Client: The target is an SdrD B-like domain protein from an uncultured archaeon: MRSSRPKKAQEFEILSVPTPAGSSISGFKIKDLNKNGEWDAGEVGLPDWEIELRGIGVETRHIKMVTFTDATGAYRFDDLPAGKYLIKENLKKGFIPTSKPVIIIKLVKGEDSGNNNFTNRPIPSLIK

The starting design is a 64-residue minibinder: EIHFVAVKFGGRIIIFPVRADEKTVEKLRKSPRMKRFKRRVEREPKLKALKVYREVRRIIKEIL

Co-folded model of the target and the binder:
Amino acid sequence: MRSSRPKKAQEFEILSVPTPAGSSISGFKIKDLNKNGEWDAGEVGLPDWEIELRGIGVETRHIKMVTFTDATGAYRFDDLPAGKYLIKENLKKGFIPTSKPVIIIKLVKGEDSGNNNFTNRPIPSLIK
Amino acid sequence: EIHFVAVKFGGRIIIFPVRADEKTVEKLRKSPRMKRFKRRVEREPKLKALKVYREVRRIIKEIL
């Protein structure tokens, strides 16, 4: 069916990217209940959360990637070159950050940087 | 010779939590399901990145 608003077709290509020596950045997206929980305060992961990684140093500035958290709230970017990176959670309606929504990481060659976590609290009122 | 799987989509590179060798990545690229999904993406300009991620991840899981 031809649309009267055919936008430029979205780019879609499967990429095969050689691993350049295996630095990684990983972490969790966590639902922050702020210790209001009696028994159920805890580390509940938030799935399907978009996490963006960008290189911000001279040697990484061409790098811009996204991924999504899994059912446990985990995310990871593998096979990164050494350098400086910025990692950002995407904001989602109905939640506010309770940690910094941006993390800056300097990776050394071969380093696996874990526990780069983002926490958000649900907002009870999408109802205004 | 380990490669990671990524998808270039709408000016973004979406990274999947999957490592595969080059042969496996090429198998993914040539898969009929992947080719069919590619045609869907090309004709649906409103398709969101999360939907693309989920569908591609499902295809990866079925092939691996």
């Amino acid at each position: 069916m031809r649309s009267s608003r055919p936008k430029k077709a979205q780019e879609f290509e499967i990429l095969s990217v050689p691993t350049p020596a295996g630095s990684s950045i990983s972490g969790f997206k966590i639902k922050d209940l702020n210790k209001n929980g009696e028994w159920d305060a805890g580390e509940v992961g938030l799935p399907d959360w978009e996490i963006e990684l960008r290189g911000i140093g001279v040697e990484t500035r061409h790098i811009k990637m996204v991924t999504f958290t899994d059912a446990t709230g985990a995310y990871r970017f593998d096979d990164l070159p050494a350098g400086k990176y910025l990692i950002k959670e995407n904001l989602k309606k109905g939640f506010i950050p309770t940690s910094k929504p941006v993390i800056i990481i300097k990776l050394v060659k071969g380093e696996d940087s874990g526990n780069n976590n983002f926490t958000n609290r649900p907002i009870p009122s999408l109802i205004k | 010779e380990i490669h990671f799987v990524a998808v270039k989509f709408g000016g973004r590179i979406i990274i999947f939590p999957v490592r595969a060798d080059e042969k496996t990545v090429e198998k993914l690229r040539k898969s009929p399901r992947m080719k069919r999904f590619k045609r869907r993406v090309e004709r649906e300009p409103k398709l969101k990145a999360l939907k693309v991620y989920r569908e591609v991840r499902r295809i990866i899981k079925e092939i691996l």

Where does it sit?

Consultant: Its first two strands pair with target strands around Leu15 and Val66, while its helices cover target Phe12 and Phe68. All structures and binding effects here are computed, not measured.

Client: Is the first candidate, mutating binder phenylalanine 4 to alanine, expected to keep, gain or lose binding?

Consultant: Likely to gain binding, so it carries forward. Packing against target Val17 and Asp79 disappears, but the backbone hydrogen bond to Val17 survives. The ring may have crowded the paired strands.

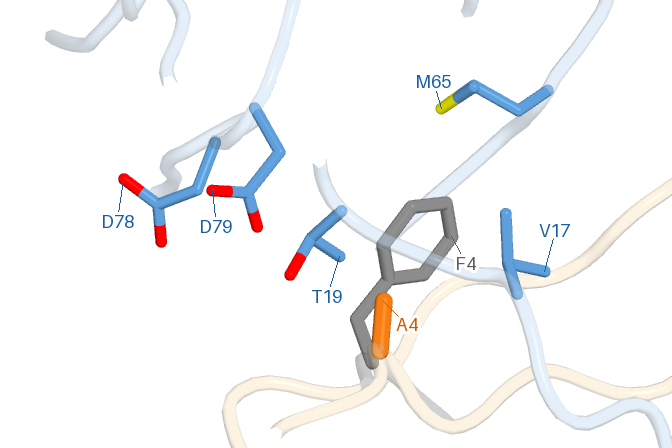
Phenylalanine 4 (gray) to alanine (orange), with target residues including Val17 and Asp79 in blue. Each close-up shows one of several predicted models, with close polar atoms joined by dashes; the text follows the consensus of the predictions, so the two can differ.

Client: Is binding diminished by lysine 8 to tyrosine, lysine 38 to leucine and leucine 50 to phenylalanine?

Consultant: Yes, greatly, in the prediction. The originals touch target Glu11 and Leu15, Phe12, and Asp48 and Phe68, respectively. The candidate has no reliable placement, leaving the cause unclear.

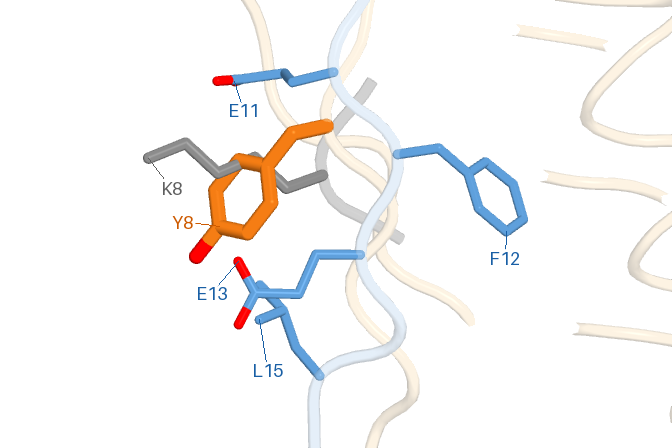
Lysine 8 to tyrosine, overlaid on the earlier pose near target Glu11 and Leu15.

Client: Do alanine 49 to tyrosine and arginine 54 to histidine give better affinity than the best design so far?

Consultant: No, poorer predicted affinity. Tyrosine adds packing against target Phe68, but the salt bridge to target Asp48 becomes a hydrogen bond, and binder Ile13 leaves target Met65. Those losses may outweigh the gain.

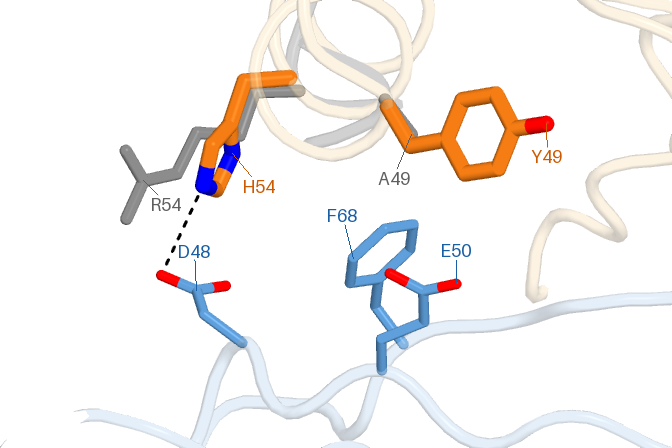
Alanine 49 to tyrosine and arginine 54 to histidine, near target Asp48 and Phe68.

Client: Estimate whether valine 52 to leucine improves, impairs or maintains binding.

Consultant: Likely impairs. Both side chains contact target Phe12, so the longer leucine perhaps fits less comfortably against the ring.

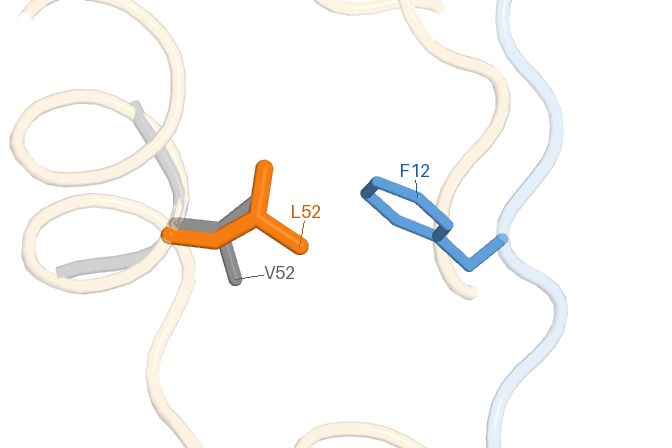
Valine 52 to leucine, beside target Phe12.

Client: Do isoleucine 14 to valine and phenylalanine 37 to methionine improve recognition?

Consultant: No, predicted recognition worsens. They still touch target Val66 and Phe12, respectively, and new contacts form elsewhere, so the contacts don't explain it.

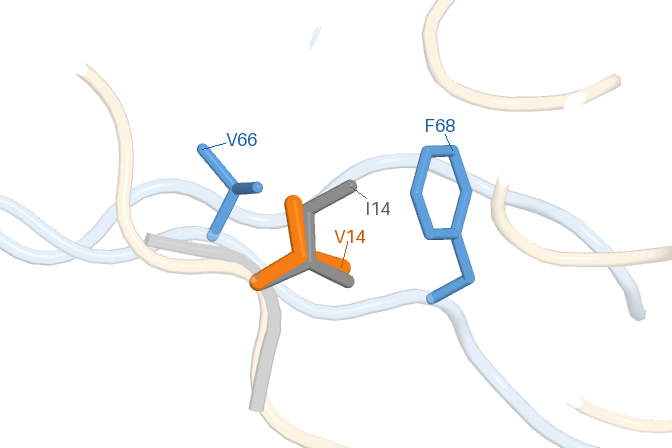
Isoleucine 14 to valine, near target Val66 and Phe68.

Client: Is valine 7 to proline with isoleucine 13 to leucine a downgrade?

Consultant: Yes, a predicted downgrade, with uncertain placement. The originals rest against target Phe12 and Met65. Proline may distort the first strand, though its effect isn't isolated.

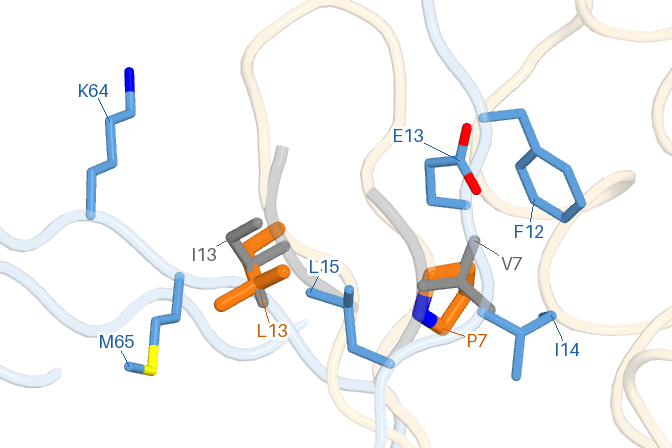
Valine 7 to proline and isoleucine 13 to leucine, near target Phe12 and Met65.

Client: What should I expect from phenylalanine 9 to glutamate, isoleucine 13 to leucine and tyrosine 53 to glutamate?

Consultant: Likely a large loss of binding, and no dependable pose emerges. The aromatic rings cover target Gln10 and Phe68, packing that charged glutamates would probably replace poorly.

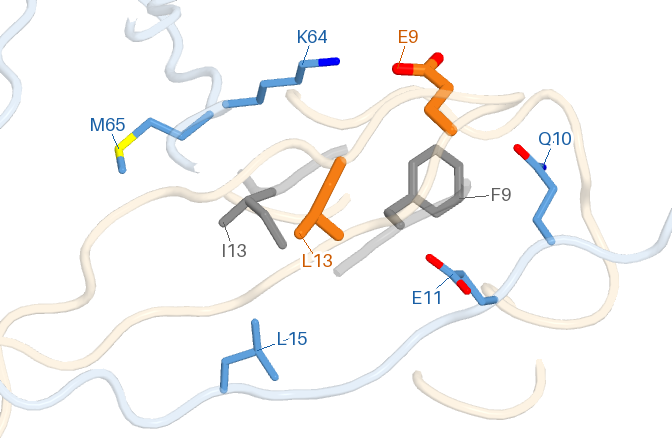
Phenylalanine 9 to glutamate and isoleucine 13 to leucine, overlaid on the earlier pose near target Gln10 and Met65.

Client: Is binding diminished by isoleucine 13 to tyrosine, arginine 19 to tyrosine and methionine 34 to isoleucine?

Consultant: Yes, predicted binding falls. Binder position 13 shifts from target Met65 to Leu15, position 19 loses its salt bridges to target Asp78 and Asp79, and position 34 loses target Phe12. Any could contribute.

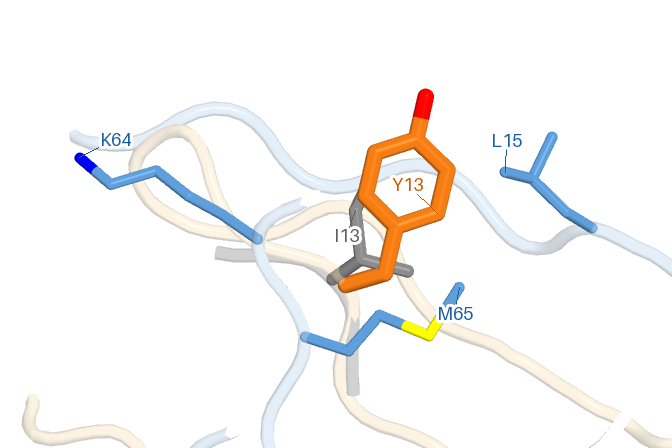
Isoleucine 13 to tyrosine, near target Leu15 and Met65.

Client: Does arginine 29 to tyrosine give better affinity?

Consultant: No, about equal predicted affinity, so arginine stays. Tyrosine still lies against target Ile14 but drops the hydrogen bond to its backbone, suggesting that bond is dispensable.

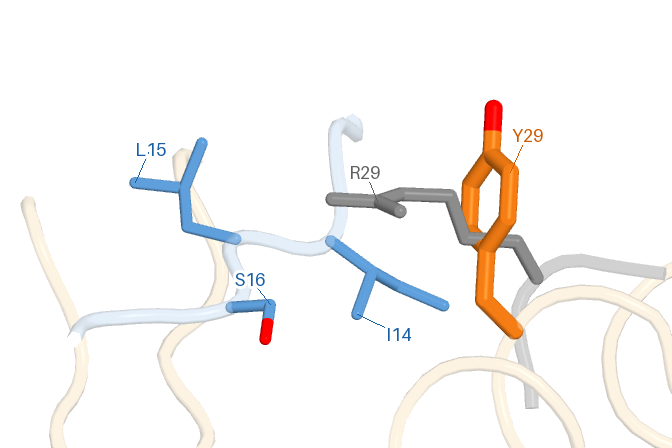
Arginine 29 to tyrosine, beside target Ile14.

Client: How do you estimate histidine 3 to threonine with valine 41 to phenylalanine affects binding?

Consultant: Likely impairs it severely. The histidine hydrogen-bonds to target Ser16 and touches Val17 and Pro18; the valine meets target Phe12. Lost contacts or crowding are plausible, but the new arrangement is uncertain.

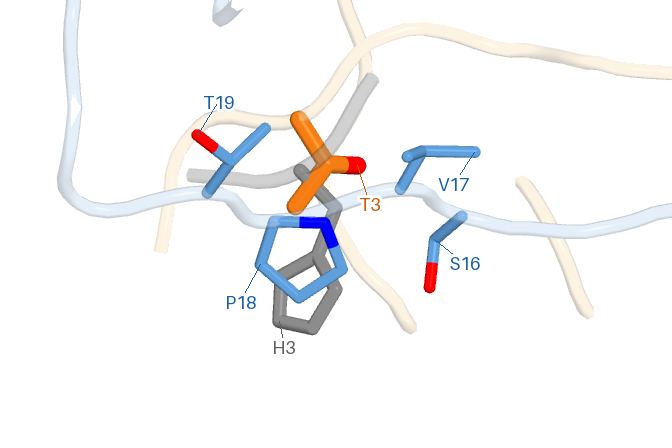
Histidine 3 to threonine, near target Ser16, Val17 and Pro18.

Client: Does arginine 19 to alanine improve recognition?

Consultant: No, modelled recognition worsens. The salt bridges to target Asp78 and Asp79 vanish with no lasting contact in their place, suggesting this acidic patch favors a positive partner.

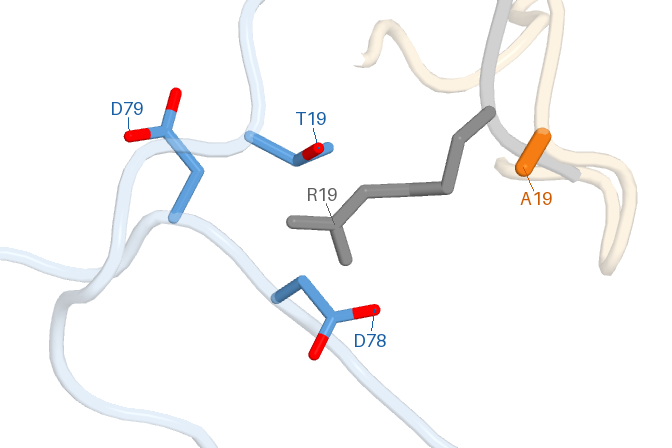
Arginine 19 to alanine, near target Asp78 and Asp79.

Client: Is combining glycine 11 to arginine, isoleucine 13 to tryptophan and arginine 29 to glutamine a downgrade?

Consultant: Yes, a computed downgrade. The originals graze target Glu11 and contact target Met65 and Ile14. Added bulk might disturb the strand pairing, but the pose is too doubtful to tell.

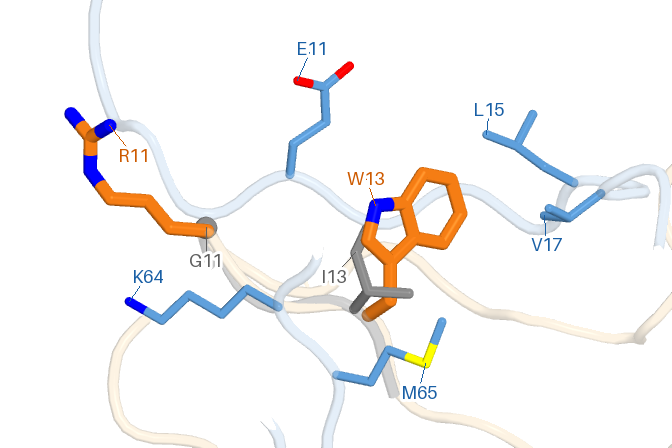
Glycine 11 to arginine and isoleucine 13 to tryptophan, near target Glu11 and Met65.

Client: Should arginine 19 to isoleucine keep, gain or lose binding?

Consultant: Likely to lose binding. Isoleucine only brushes target Thr19 and, like alanine, forfeits the salt bridges. A new hydrogen bond from binder Tyr53 to the target Phe68 backbone apparently cannot compensate.

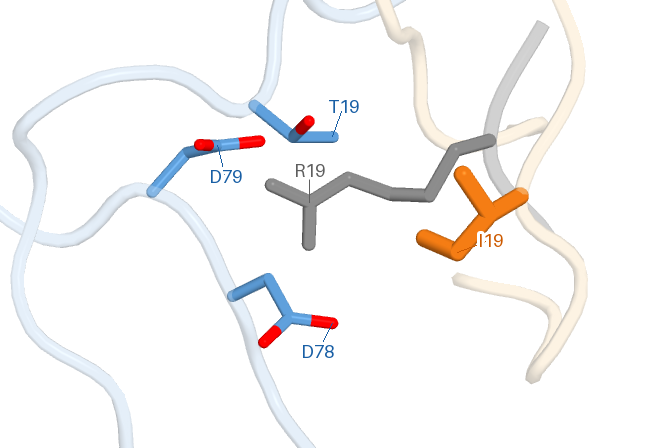
Arginine 19 to isoleucine, near target Thr19, Asp78 and Asp79.

Client: Is binding diminished by lysine 8 to tyrosine, leucine 47 to asparagine and valine 52 to glutamine?

Consultant: Yes, a steep drop is predicted, without a trustworthy pose. The lysine lies along target Glu11 and Leu15, the leucine skims target Gln10, and the valine meets target Phe12, where polar glutamine may be unwelcome.

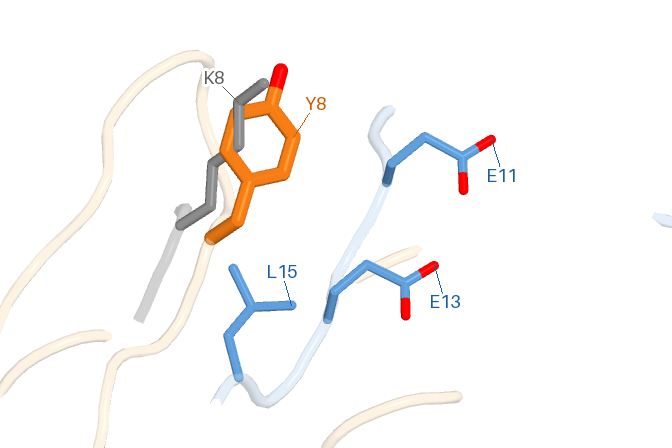
Lysine 8 to tyrosine, near target Glu11, Glu13 and Leu15.

Client: Do lysine 8 to arginine, phenylalanine 37 to glycine and leucine 47 to asparagine give better affinity?

Consultant: No, poorer expected affinity. Arginine trades contact with target Glu11 for a salt bridge to Glu13, and asparagine remains peripheral. Glycine gives up target Phe12 and may also loosen its own helix.

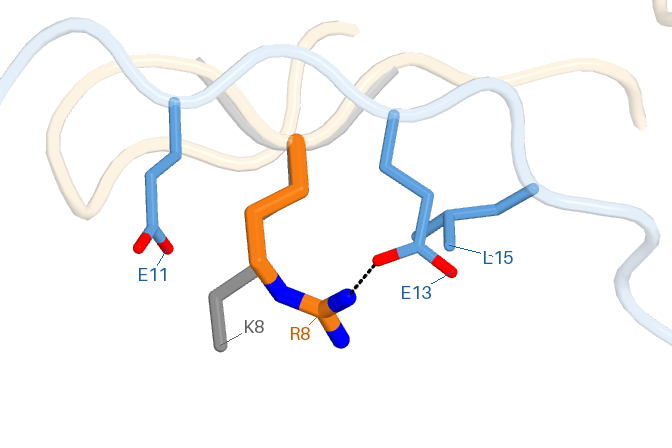
Lysine 8 to arginine, near target Glu11 and Glu13.

Client: Would valine 25 to tyrosine improve, impair or maintain binding?

Consultant: Likely maintains, and valine stays. Tyrosine reaches beyond target Ser16 to Leu15 and Ile14, bonding to the latter's backbone. Binder Arg29 loses its matching contacts, so the changes may cancel.

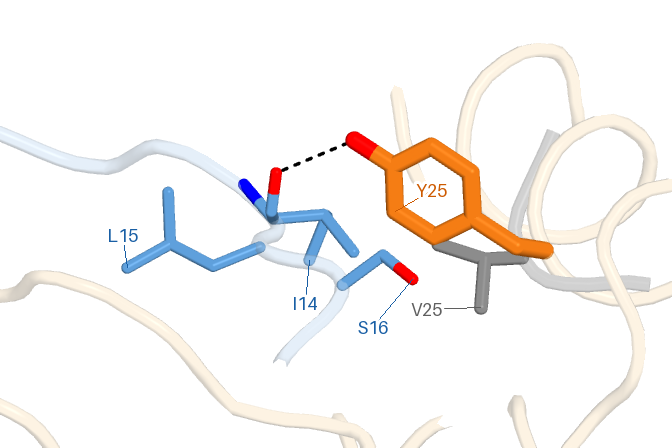
Valine 25 to tyrosine, near target Ile14, Leu15 and Ser16.

Client: Do alanine 6 to glutamine and glycine 10 to asparagine improve recognition?

Consultant: Yes, predicted recognition improves greatly, and both carry forward. Backbone pairing holds, while glutamine adds packing against target Val17 and asparagine hydrogen-bonds to target Gln10 and the Glu11 backbone. Either or both may reinforce the paired strands.

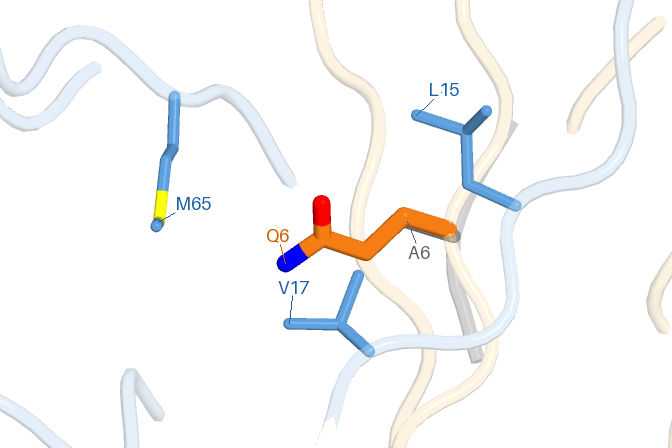
Alanine 6 to glutamine, near target Leu15 and Val17.

Client: Are isoleucine 2 to leucine, isoleucine 13 to leucine and isoleucine 15 to proline together a downgrade from the best design so far?

Consultant: No, a predicted upgrade, and all are kept. Binder Leu13 adds a backbone bond to target Lys64, and binder Lys8 gains a salt bridge to target Glu11. Yet position 2 loses its bonds to target Thr19, and proline loses those to target Val66 and Thr67. The contacts don't fully explain the gain, and no single mutation earns the credit.

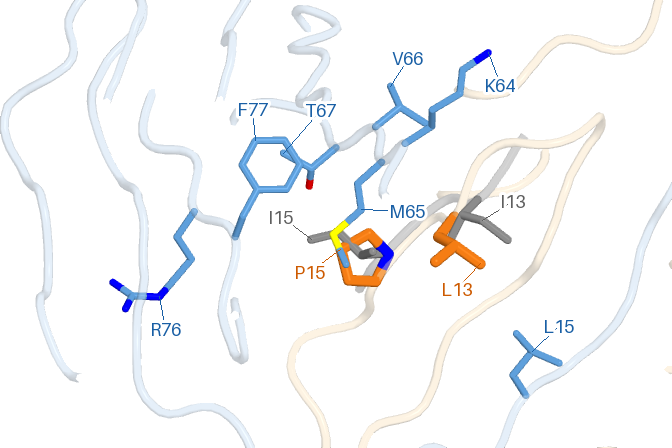
Isoleucine 13 to leucine and isoleucine 15 to proline, near target Lys64, Met65 and Val66.

Client: Which design is best overall?

Consultant: That candidate, carrying Leu2, Ala4, Gln6, Asn10, Leu13 and Pro15, is predicted to bind far better than the start: ELHAVQVKFNGRLIPFPVRADEKTVEKLRKSPRMKRFKRRVEREPKLKALKVYREVRRIIKEIL

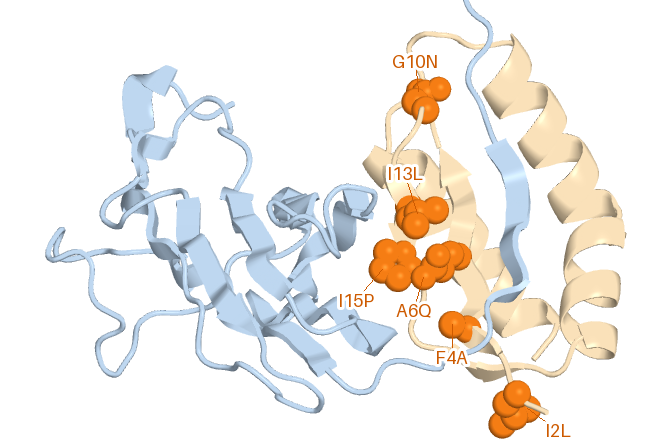
The final complex, with the target pale blue, the binder pale orange and mutated side chains as orange spheres.

Client: What does this target want from a binder?

Consultant: The predictions favor backbone pairing along target Glu11 to Val17 and Lys64 to Val66. On the binder, they favor small Ala4, the amides Gln6 and Asn10 together, and aliphatic position 13 against target Met65. They also favor keeping binder Val7, Met34, Phe37, Val41 and Val52 as a snug hydrophobic pocket for target Phe12, and binder Arg19 positive beside target Asp79. Less certainly, binder Tyr53 and Arg54 suit target Phe68 and Asp48.

Binder positions 25 and 29 each tolerate tyrosine. The predictions discourage removing the charge at 19 or enlarging 52. Tyrosine at 8, aromatics at 13 and proline at 7 also look risky, though they appear only alongside other mutations.